# Minibinder replacements against a UrcA family protein

The site on this UrcA family protein from Alphaproteobacteria poses a mixed chemical problem. An exposed strand edge offers backbone hydrogen bonds, and beside it lie small nonpolar side chains interspersed with arginines. A binder has to cover the nonpolar surface while leaving those charges either paired or in water.

Target sequence: MLVAAAVATSAVETWTAGDDGLTQRFAEDLRLATAAMTGPPLRATIAQIEPTSGGKWITTVTFRRAGRDIYVARCTRKERDLPQCAQRAAAAAERLLRKVR

Starting binder, 85 residues: PPLPSLEELRRFFLALMADPRLRRRLSPRQRRAVEDFQREFERRARRRGSAGGVTYIPDPDPDFEVFHFGDEAPEALLRRLRAAQ

A model of the two together, with the target as the first chain:
Amino acid sequence: MLVAAAVATSAVETWTAGDDGLTQRFAEDLRLATAAMTGPPLRATIAQIEPTSGGKWITTVTFRRAGRDIYVARCTRKERDLPQCAQRAAAAAERLLRKVR
Amino acid sequence: PPLPSLEELRRFFLALMADPRLRRRLSPRQRRAVEDFQREFERRARRRGSAGGVTYIPDPDPDFEVFHFGDEAPEALLRRLRAAQ
């Protein structure tokens, strides 16, 4: 039974492993940035955002396509610039969706 | 305690690479070991462009990195686990 509807507007299914406010906001940003993307299903799993010793934070998004390819996108920024990491991860998702079309 | 088979280890690490929720089920010691192996393959790929089935995808922004883990990356990880006695 196919659960993914043919009329679904986003190919990117976003999952998060963290329930803290920073990771949840990043997940929302990524979800919004990918909402209009179409193509074969792409799962984006967001790890809990981690601090660094330098006052920056590391975001990690693991993309899985149908089949076995795994892409890991890492982005390091100060907290106020984490929305830039979400935009970069969304651009990576878009490139992955273009490659499978 | 019984050791998992190589096939069980391979499936386990593929699942962990794809699903951080499974990583949260591990003990802290187990989680660190898996993360250390993943980071080691990434470091090698960063230096060489590609290593052990992991390919580094450079970006003009050095603070943004993408790694592709092909079919062989889990095998290379499993070989290292077996070699580490």
């Amino acid at each position: 039974m196919l659960v993914a509807a043919a009329v679904a507007t986003s190919a990117v299914e976003t999952w998060t492993a963290g329930d803290d406010g920073l990771t949840q906001r990043f997940a929302e940003d990524l979800r919004l940035a990918t909402a209009a993307m179409t193509g074969p299903p792409l799962r984006a799993t967001i790890a809990q955002i981690e601090p660094t010793s330098g006052g920056k934070w590391i975001t990690t998004v693991t993309f899985r396509r149908a089949g076995r390819d795994i892409y890991v996108a890492r982005c390091t920024r100060k907290e106020r610039d984490l929305p830039q990491c979400a935009q970069r991860a969304a651009a990576a998702a878009e490139r992955l969706l273009r490659k499978v079309r | 305690p019984p050791l998992p088979s190589l096939e069980e280890l391979r499936r386990f690490f593929l699942a962990l690479m794809a699903d951080p929720r499974l990583r949260r089920r591990l003990s802290p010691r187990q989680r660190r070991a898996v993360e250390d192996f993943q980071r080691e393959f990434e470091r090698r790929a960063r230096r060489r462009g590609s290593a052990g089935g992991v390919t580094y995808i450079p970006d003009p922004d050095p603070d943004f990195e993408v790694f592709h883990f092909g079919d062989e990356a889990p095998e290379a990880l499993l070989r290292r686990l077996r070699a580490a006695q």

In the starting design, the binder's second strand and the loop before it pair with the backbone of target Ile70, Val72, Arg74 and Thr76. Its first two helices reach across to target Arg64, Thr45 and Ala17. All structures and binding effects here are computed, and none is measured.

Each mutant is built on and compared with the template, meaning the best design so far. Target residues are marked as such, and all others belong to the binder.

Mutant 1. The model suggests that R21Q with D63K leaves affinity far lower than before. In the template, Arg21 in helix 2 only grazes target Trp15, while the loop residue Asp63 forms salt bridges with target Lys56 and Arg77 and a backbone hydrogen bond with target Thr76. The mutant cannot be placed reliably on the target. Repulsion between Lys63 and its positive neighbours is a plausible cause, though the replacements are not tested separately. Neither is kept.

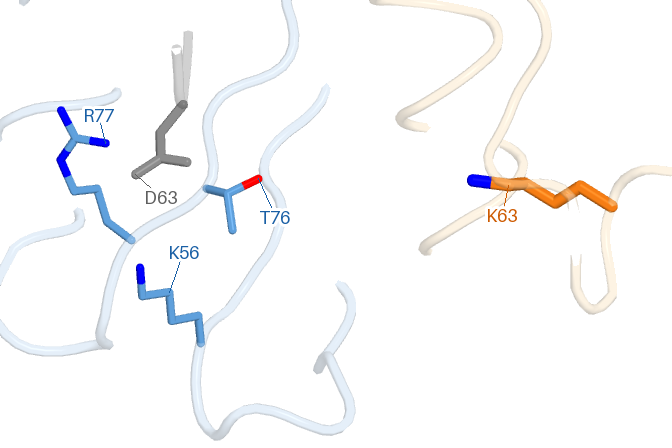
D63K is overlaid on the template's pose near target Lys56, Thr76 and Arg77, with the old side chain gray, the new one orange and target residues blue. The close-ups each come from a single predicted structure, whose polar contacts are dashed; some don't hold up in repeat predictions, and the text doesn't count them.

Mutant 2. With R11E and A18T, both in helix 1, predicted affinity rises above the template's. Arg11 has no stable partner, whereas Glu11 forms a salt bridge with target Arg64. Ala18 rests against that arginine, but Thr18 lies against target Thr45 and Thr62. Leu14 also gains contact with target Arg64 and His68 a hydrogen bond to target Asp69, while Pro20 leaves target Thr45. Better charge pairing and fuller coverage of the sheet may both contribute. This mutant becomes the template.

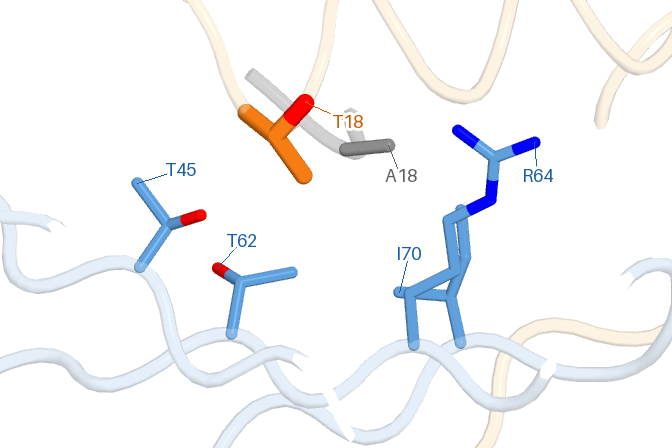
A18T is shown with target Thr45, Thr62, Arg64 and Ile70.

Mutant 3. As a result of E11I, D63E and E65D, much affinity is predicted to be lost. Ile11 gives up the salt bridge to target Arg64. Glu63 keeps the aspartate's contacts and also reaches target Lys56, and Asp65 preserves the backbone bond from strand 2 to target Arg74. Elsewhere, Arg10 parts from target Arg68 and Asp61 from target Arg88. These losses, perhaps with aspartate's low preference for strands, seem to outweigh the added salt bridge. The template stands.

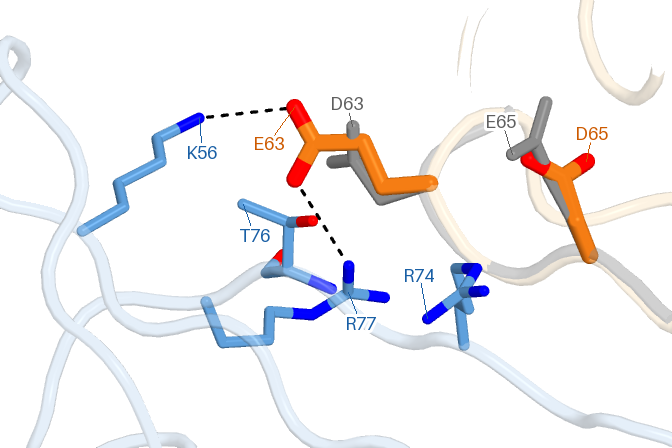
D63E and E65D are shown with target Lys56, Arg74, Thr76 and Arg77.

Mutant 4. The D63L and F64Q mutant is expected to be a far weaker binder than the template. Phe64, on strand 2, sits between a target strand and helix, against target Ala73, Cys75, Arg88 and Ala89. Glutamine would put a polar amide into this largely nonpolar pocket, and leucine cannot reproduce the salt bridge from Asp63 to target Arg77. No dependable complex emerges, so both explanations rest on the old contacts. The pair is dropped.

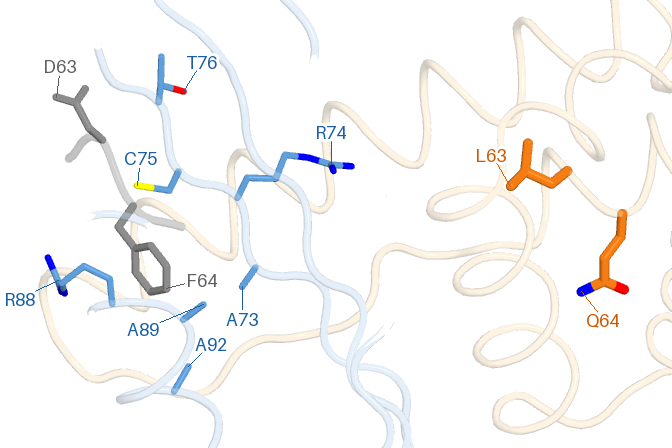
F64Q and D63L are overlaid on the template's pose near target Ala73, Cys75, Thr76, Arg88 and Ala89.

Mutant 5. For F64Y with F69W, the predicted direction of binding is steeply downward. At the other end of strand 2 from Phe64, Phe69 bonds to the backbone of target Ile70 and lies over target Ile70 and Val72. Both replacements stay aromatic, but one adds a hydroxyl and the other a larger ring system. Either might fit poorly, and the modelled placement is too uncertain to say which. Both phenylalanines stay.

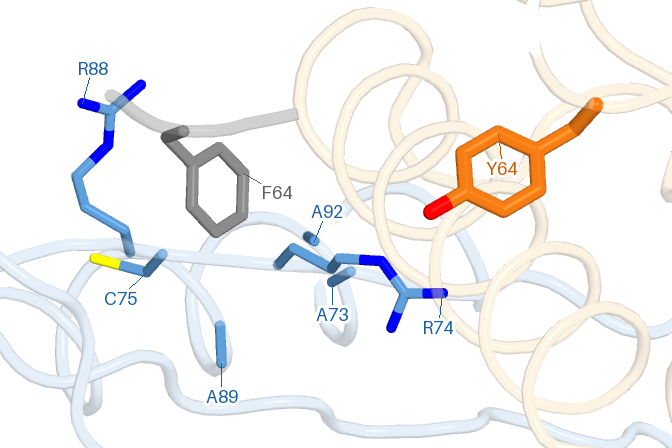
F64Y is superimposed on the template's pose beside target Ala73, Cys75, Arg88, Ala89 and Ala92.

Mutant 6. The model suggests that R21A and H68D leave affinity much reduced. Arg21 has no lasting contact in this template, but His68 on strand 2 hydrogen bonds to target Asp69 and leans on target Tyr71. Aspartate would remove the ring and set one carboxylate beside another, making H68D the likelier cause, although there is no trustworthy bound structure to confirm it. The template is unchanged.

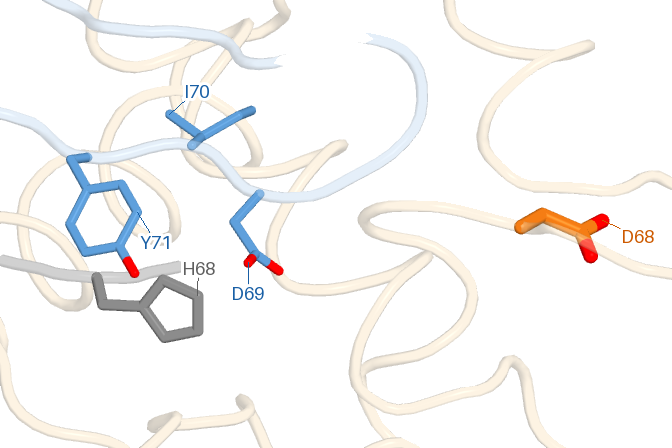
H68D is overlaid on the template's pose with target Asp69, Ile70 and Tyr71.

Mutant 7. With F64Y and F69N, computed affinity sinks far below the template's. The binder again finds no convincing position. Asparagine would withdraw the nonpolar cover that Phe69 gives target Ile70 and Val72. F64Y is shared with mutant 5, which casts suspicion on a hydroxyl in the Phe64 pocket, but position 69 changes in both cases. Neither replacement goes forward.

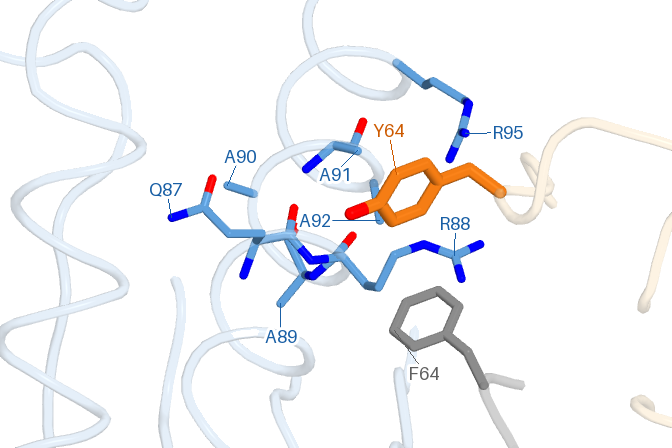
F64Y is laid onto the template's pose beside target residues Gln87 through Ala92 and Arg95.

Mutant 8. As a result of L14A and E42D, a large loss of affinity is expected. Leu14 in helix 1 touches target Arg64 and Ile70, and Glu42 in helix 3 forms a salt bridge with target Arg74. Both replacements shorten a side chain, so alanine may leave a gap and aspartate may fall short of its partner. The mutant's docking is too doubtful to check either idea, and it is set aside.

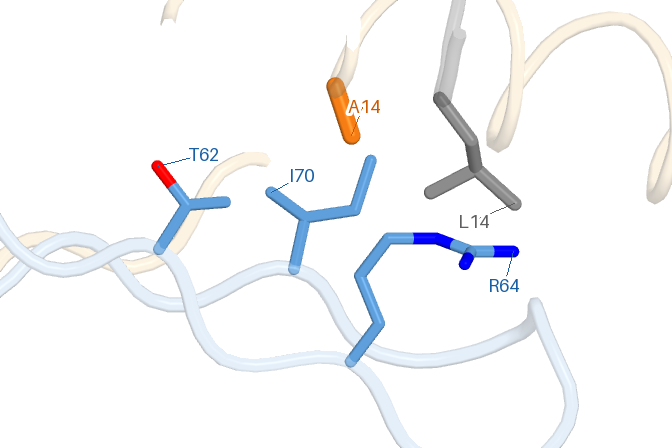
L14A is shown with target Thr62, Arg64 and Ile70.

Mutant 9. The E11H, Q38V and E65I mutant is modelled as a much weaker binder than the template. His11 trades the salt bridge with target Arg64 for a hydrogen bond involving backbone. Position 38 in helix 3 only brushes target Arg74 before and after, and Ile65 retains its backbone bond to that residue. Helix 1 contacts shift: Leu14 exchanges target Arg64 for target Val72, Thr18 exchanges target Thr45 for target Ala47, and Arg10 loses its bond to target Arg68. Removing acidic residues near an arginine-rich surface may account for the decline. The template remains.

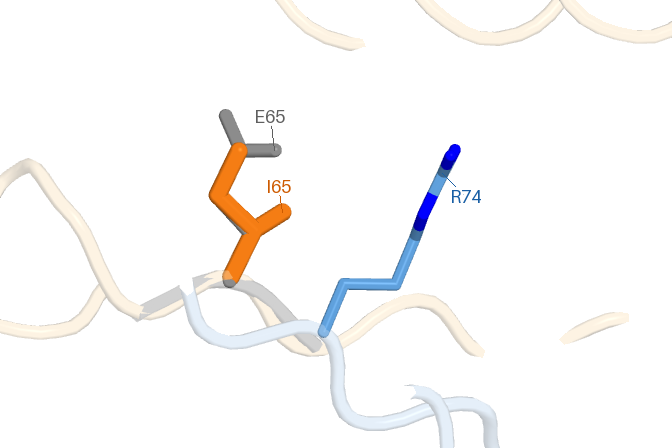
E65I is shown with target Arg74.

Mutant 10. For F64R with F69W, predicted binding heads sharply downward. Arginine at position 64 would bring a positive charge into the phenyl ring's pocket, next to target Arg88, while tryptophan would add bulk over target Ile70 and Val72. The charge looks the harder to accommodate, but the model settles on no credible arrangement. Both replacements are discarded.

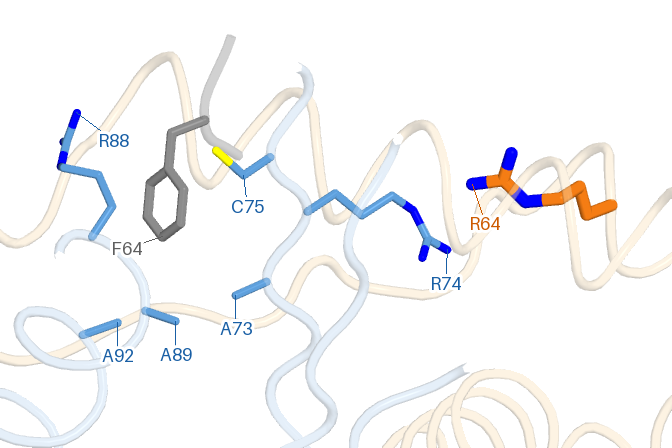
F64R is overlaid on the template's pose near target Ala73, Cys75, Arg88, Ala89 and Ala92.

Mutant 11. The model suggests that L22A, F69Y and P74M leave affinity higher than before. Position 22 in helix 2 has no persistent target contact in either form. Tyr69 keeps the backbone bond to target Ile70 and the packing on target Val72, but no longer packs against target Ile70, which Met74 in helix 4 now lightly touches. Asp63 gains packing against target Arg77, and Arg10 loses its bond to the backbone of target Arg68. These small shifts do not clearly explain the gain. All three replacements enter the template.

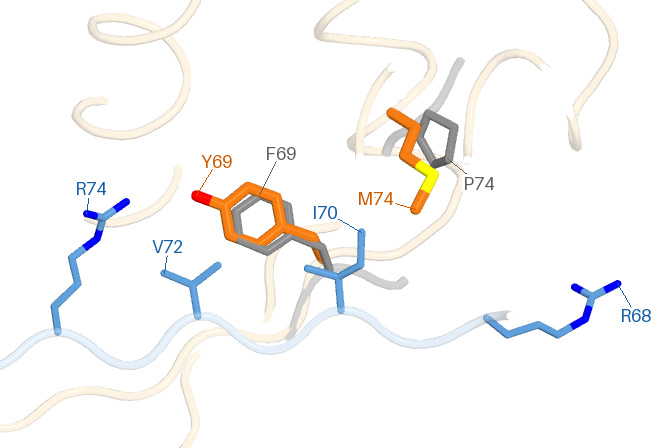
F69Y and P74M are shown with target Arg68, Ile70, Val72 and Arg74.

Mutant 12. With L14V and P60D, predicted affinity climbs above the template's. Val14 keeps leucine's contacts with target Arg64 and Ile70 and adds target Thr45 and Thr62. Arg10 gains a salt bridge to target Asp69, a bond to the backbone of target Arg68 and packing on target Ile70, while Thr18 leaves target Thr62 and Pro20 leaves target Ala17. The compact, branched valine may seat helix 1 better while retaining bulk that alanine lacks. In the loop, Pro60 skims target Arg88 and Asp60 has no regular partner, though its charge could help at a distance. Both are carried forward.

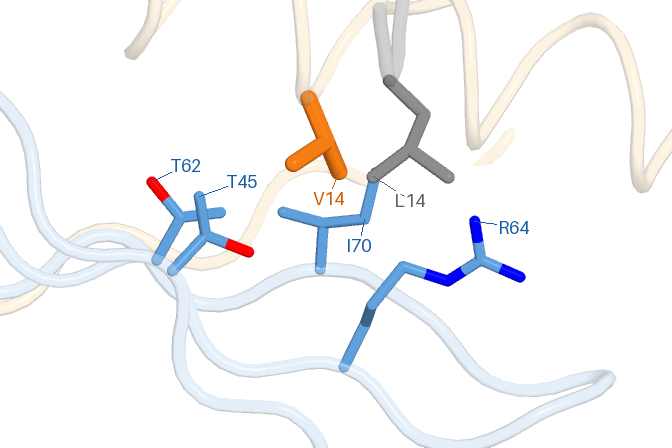
L14V is shown with target Thr45, Thr62, Arg64 and Ile70.

Mutant 13. As a result of L16V and E75R, affinity is gained in the model. Neither position 16 in helix 1 nor position 75 in helix 4 holds a target contact, before or after. Asp19 comes to rest on target Trp15, but Arg10 loses its bond to target Arg68, Phe13 its contact with target Ile70, and Asp61 its salt bridge to target Arg88. The contacts leave the improvement unexplained, and an effect on the binder's own fold is only a possibility. This mutant is the new template.

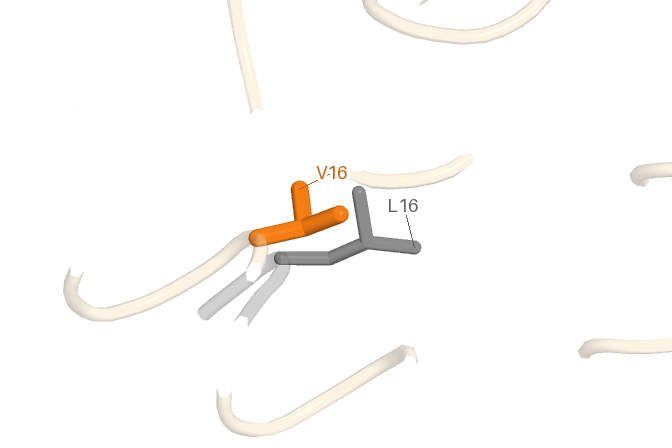
L16V is shown with no target residue near enough to draw.

Mutant 14. The E42N and D63N mutant is predicted to bind about as well as the template. Asn42 loses the salt bridge to target Arg74, which now has the like-charged Arg46 of the binder nearby. Asn63 loses the salt bridge to target Arg77 but still lies against it and keeps the backbone bond to target Thr76. Neither charge therefore appears essential in this template, and asparagine may suit position 63 because it preserves aspartate's shape. The template is retained.

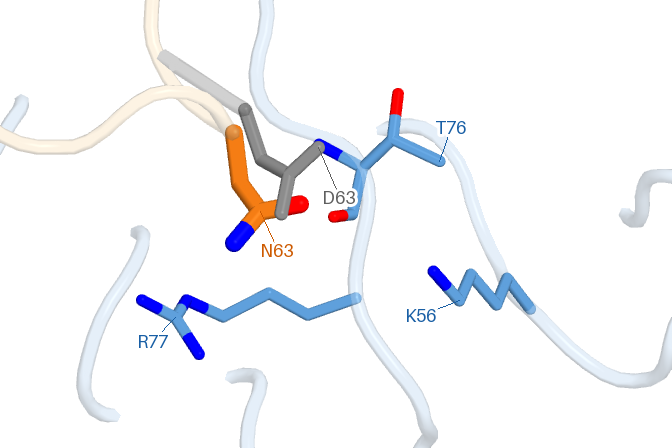
D63N is shown with target Lys56, Thr76 and Arg77.

Mutant 15. For F64Y with F67E, the computed direction of binding is strongly downward. Phe64 in this template contacts target Ala73, Cys75, Arg88, Ala89 and Ala92. Tyr64 still touches target Cys75 and Arg88 and hydrogen bonds to the latter's backbone, but loses the alanines. Glu67 on strand 2 keeps its backbone bond to target Val72 and adds a salt bridge to target Arg74. Among other shifts, Arg10 and Asp63 lose their salt bridges. The new polar contacts apparently do not repay these losses and the poorer pocket fit. Neither replacement is adopted.

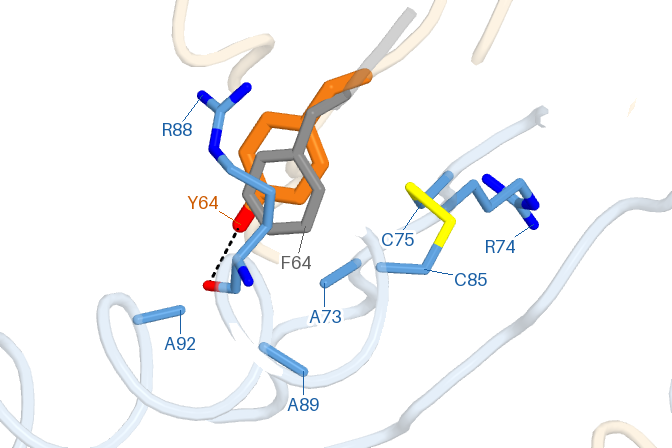
F64Y is shown with target Ala73, Cys75, Cys85, Arg88, Ala89 and Ala92.

Mutant 16. The model suggests that D61P and F64Q leave affinity lower than before. Pro61 removes a salt bridge from the loop to target Arg77. Gln64 touches target Arg88 and bonds to its backbone but gives up the rest of the pocket. Phe67 and Tyr69 gain some packing, while Val14, Thr18 and Ile57 lose some. A hydrogen bond again seems a poor exchange for nonpolar burial, although the loop replacement may share responsibility. The template stays.

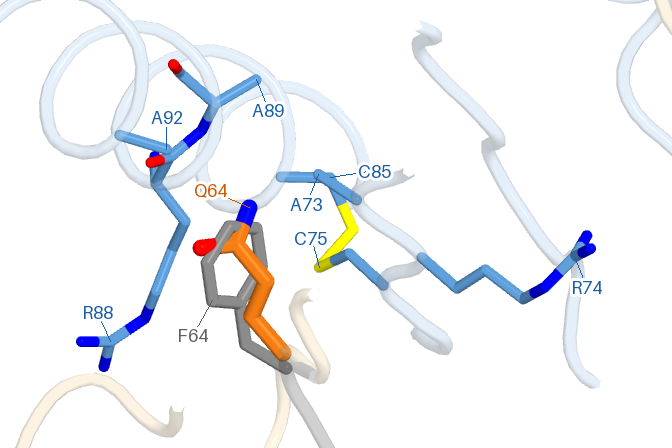
F64Q is shown with target Ala73, Cys75, Cys85, Arg88, Ala89 and Ala92.

Mutant 17. With F64L and D71N, expected affinity falls far below the template's. Of the phenyl ring's partners, Leu64 reaches only target Arg88. Asn71 in helix 4 removes a like-charge approach to target Asp69 and makes only glancing contact with it. Asp61 regains target Arg88 and Phe13 target Ile70, while Asp19 leaves target Trp15 and Ala17. Since relieving repulsion should help, the underfilled pocket is the likelier cause, suggesting that nonpolar character alone is insufficient there. The pair is not kept.

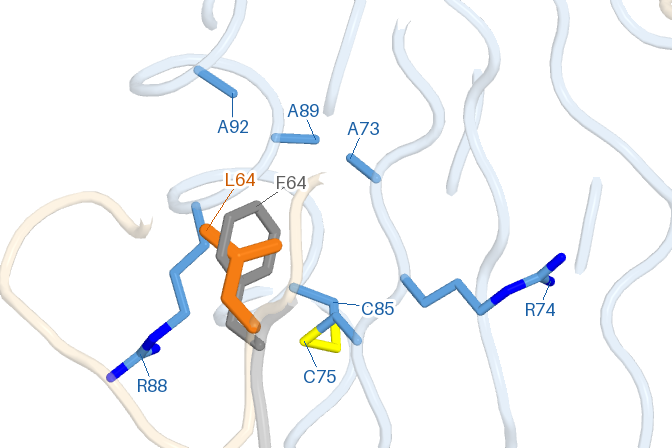
F64L is shown with target Ala73, Cys75, Cys85, Arg88, Ala89 and Ala92.

The best design is mutant 13, which carries R11E, L14V, L16V, A18T, L22A, P60D, F69Y, P74M and E75R. It is predicted to bind far better than the starting design, and its interface is modelled with confidence.

Final sequence: PPLPSLEELREFFVAVMTDPRARRRLSPRQRRAVEDFQREFERRARRRGSAGGVTYIPDDDPDFEVFHYGDEAMRALLRRLRAAQ

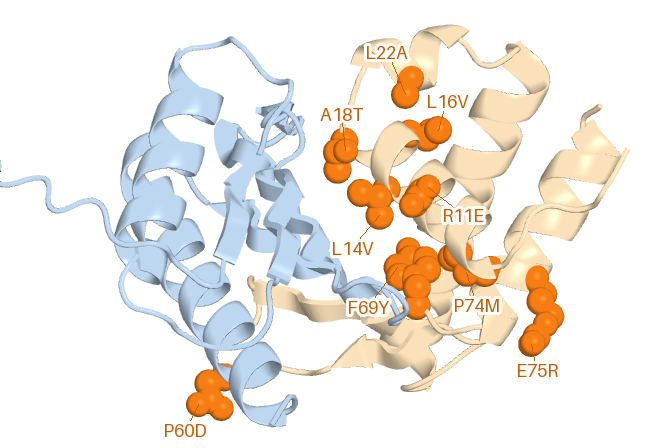
The whole final complex is shown with the target pale blue, the binder pale orange and side chains that differ from the start as orange spheres.

The predictions favor a binder that extends the target's sheet through backbone bonds at positions 63, 65, 67 and 69, with phenylalanine at 64 filling the pocket of target Ala73, Cys75, Arg88, Ala89 and Ala92. Every mutant with tyrosine, glutamine, arginine or leucine there fares worse, although each also carries another replacement. Ile57, Val66 and His68 cover target Tyr71, and position 69 accepts phenylalanine or tyrosine over target Val72. On helix 1, the favored designs place compact, branched side chains, Val14 and Thr18, against the surface around target Thr45.

The predictions also favor acidic residues facing the target's arginines. Both mutants that remove Glu11 fare much worse, though in the final complex it is Glu7 that pairs with target Arg64. Asp59 meets target Arg88 and Asp61 target Arg77, while Glu42 and Asp63 can together become asparagine with little predicted effect. The changes to avoid, as far as combined replacements can show, are a positive charge at 63, an acid at 68 beside target Asp69, a side chain as small as alanine at 14, and any trade of the phenyl ring at 64 for a polar contact.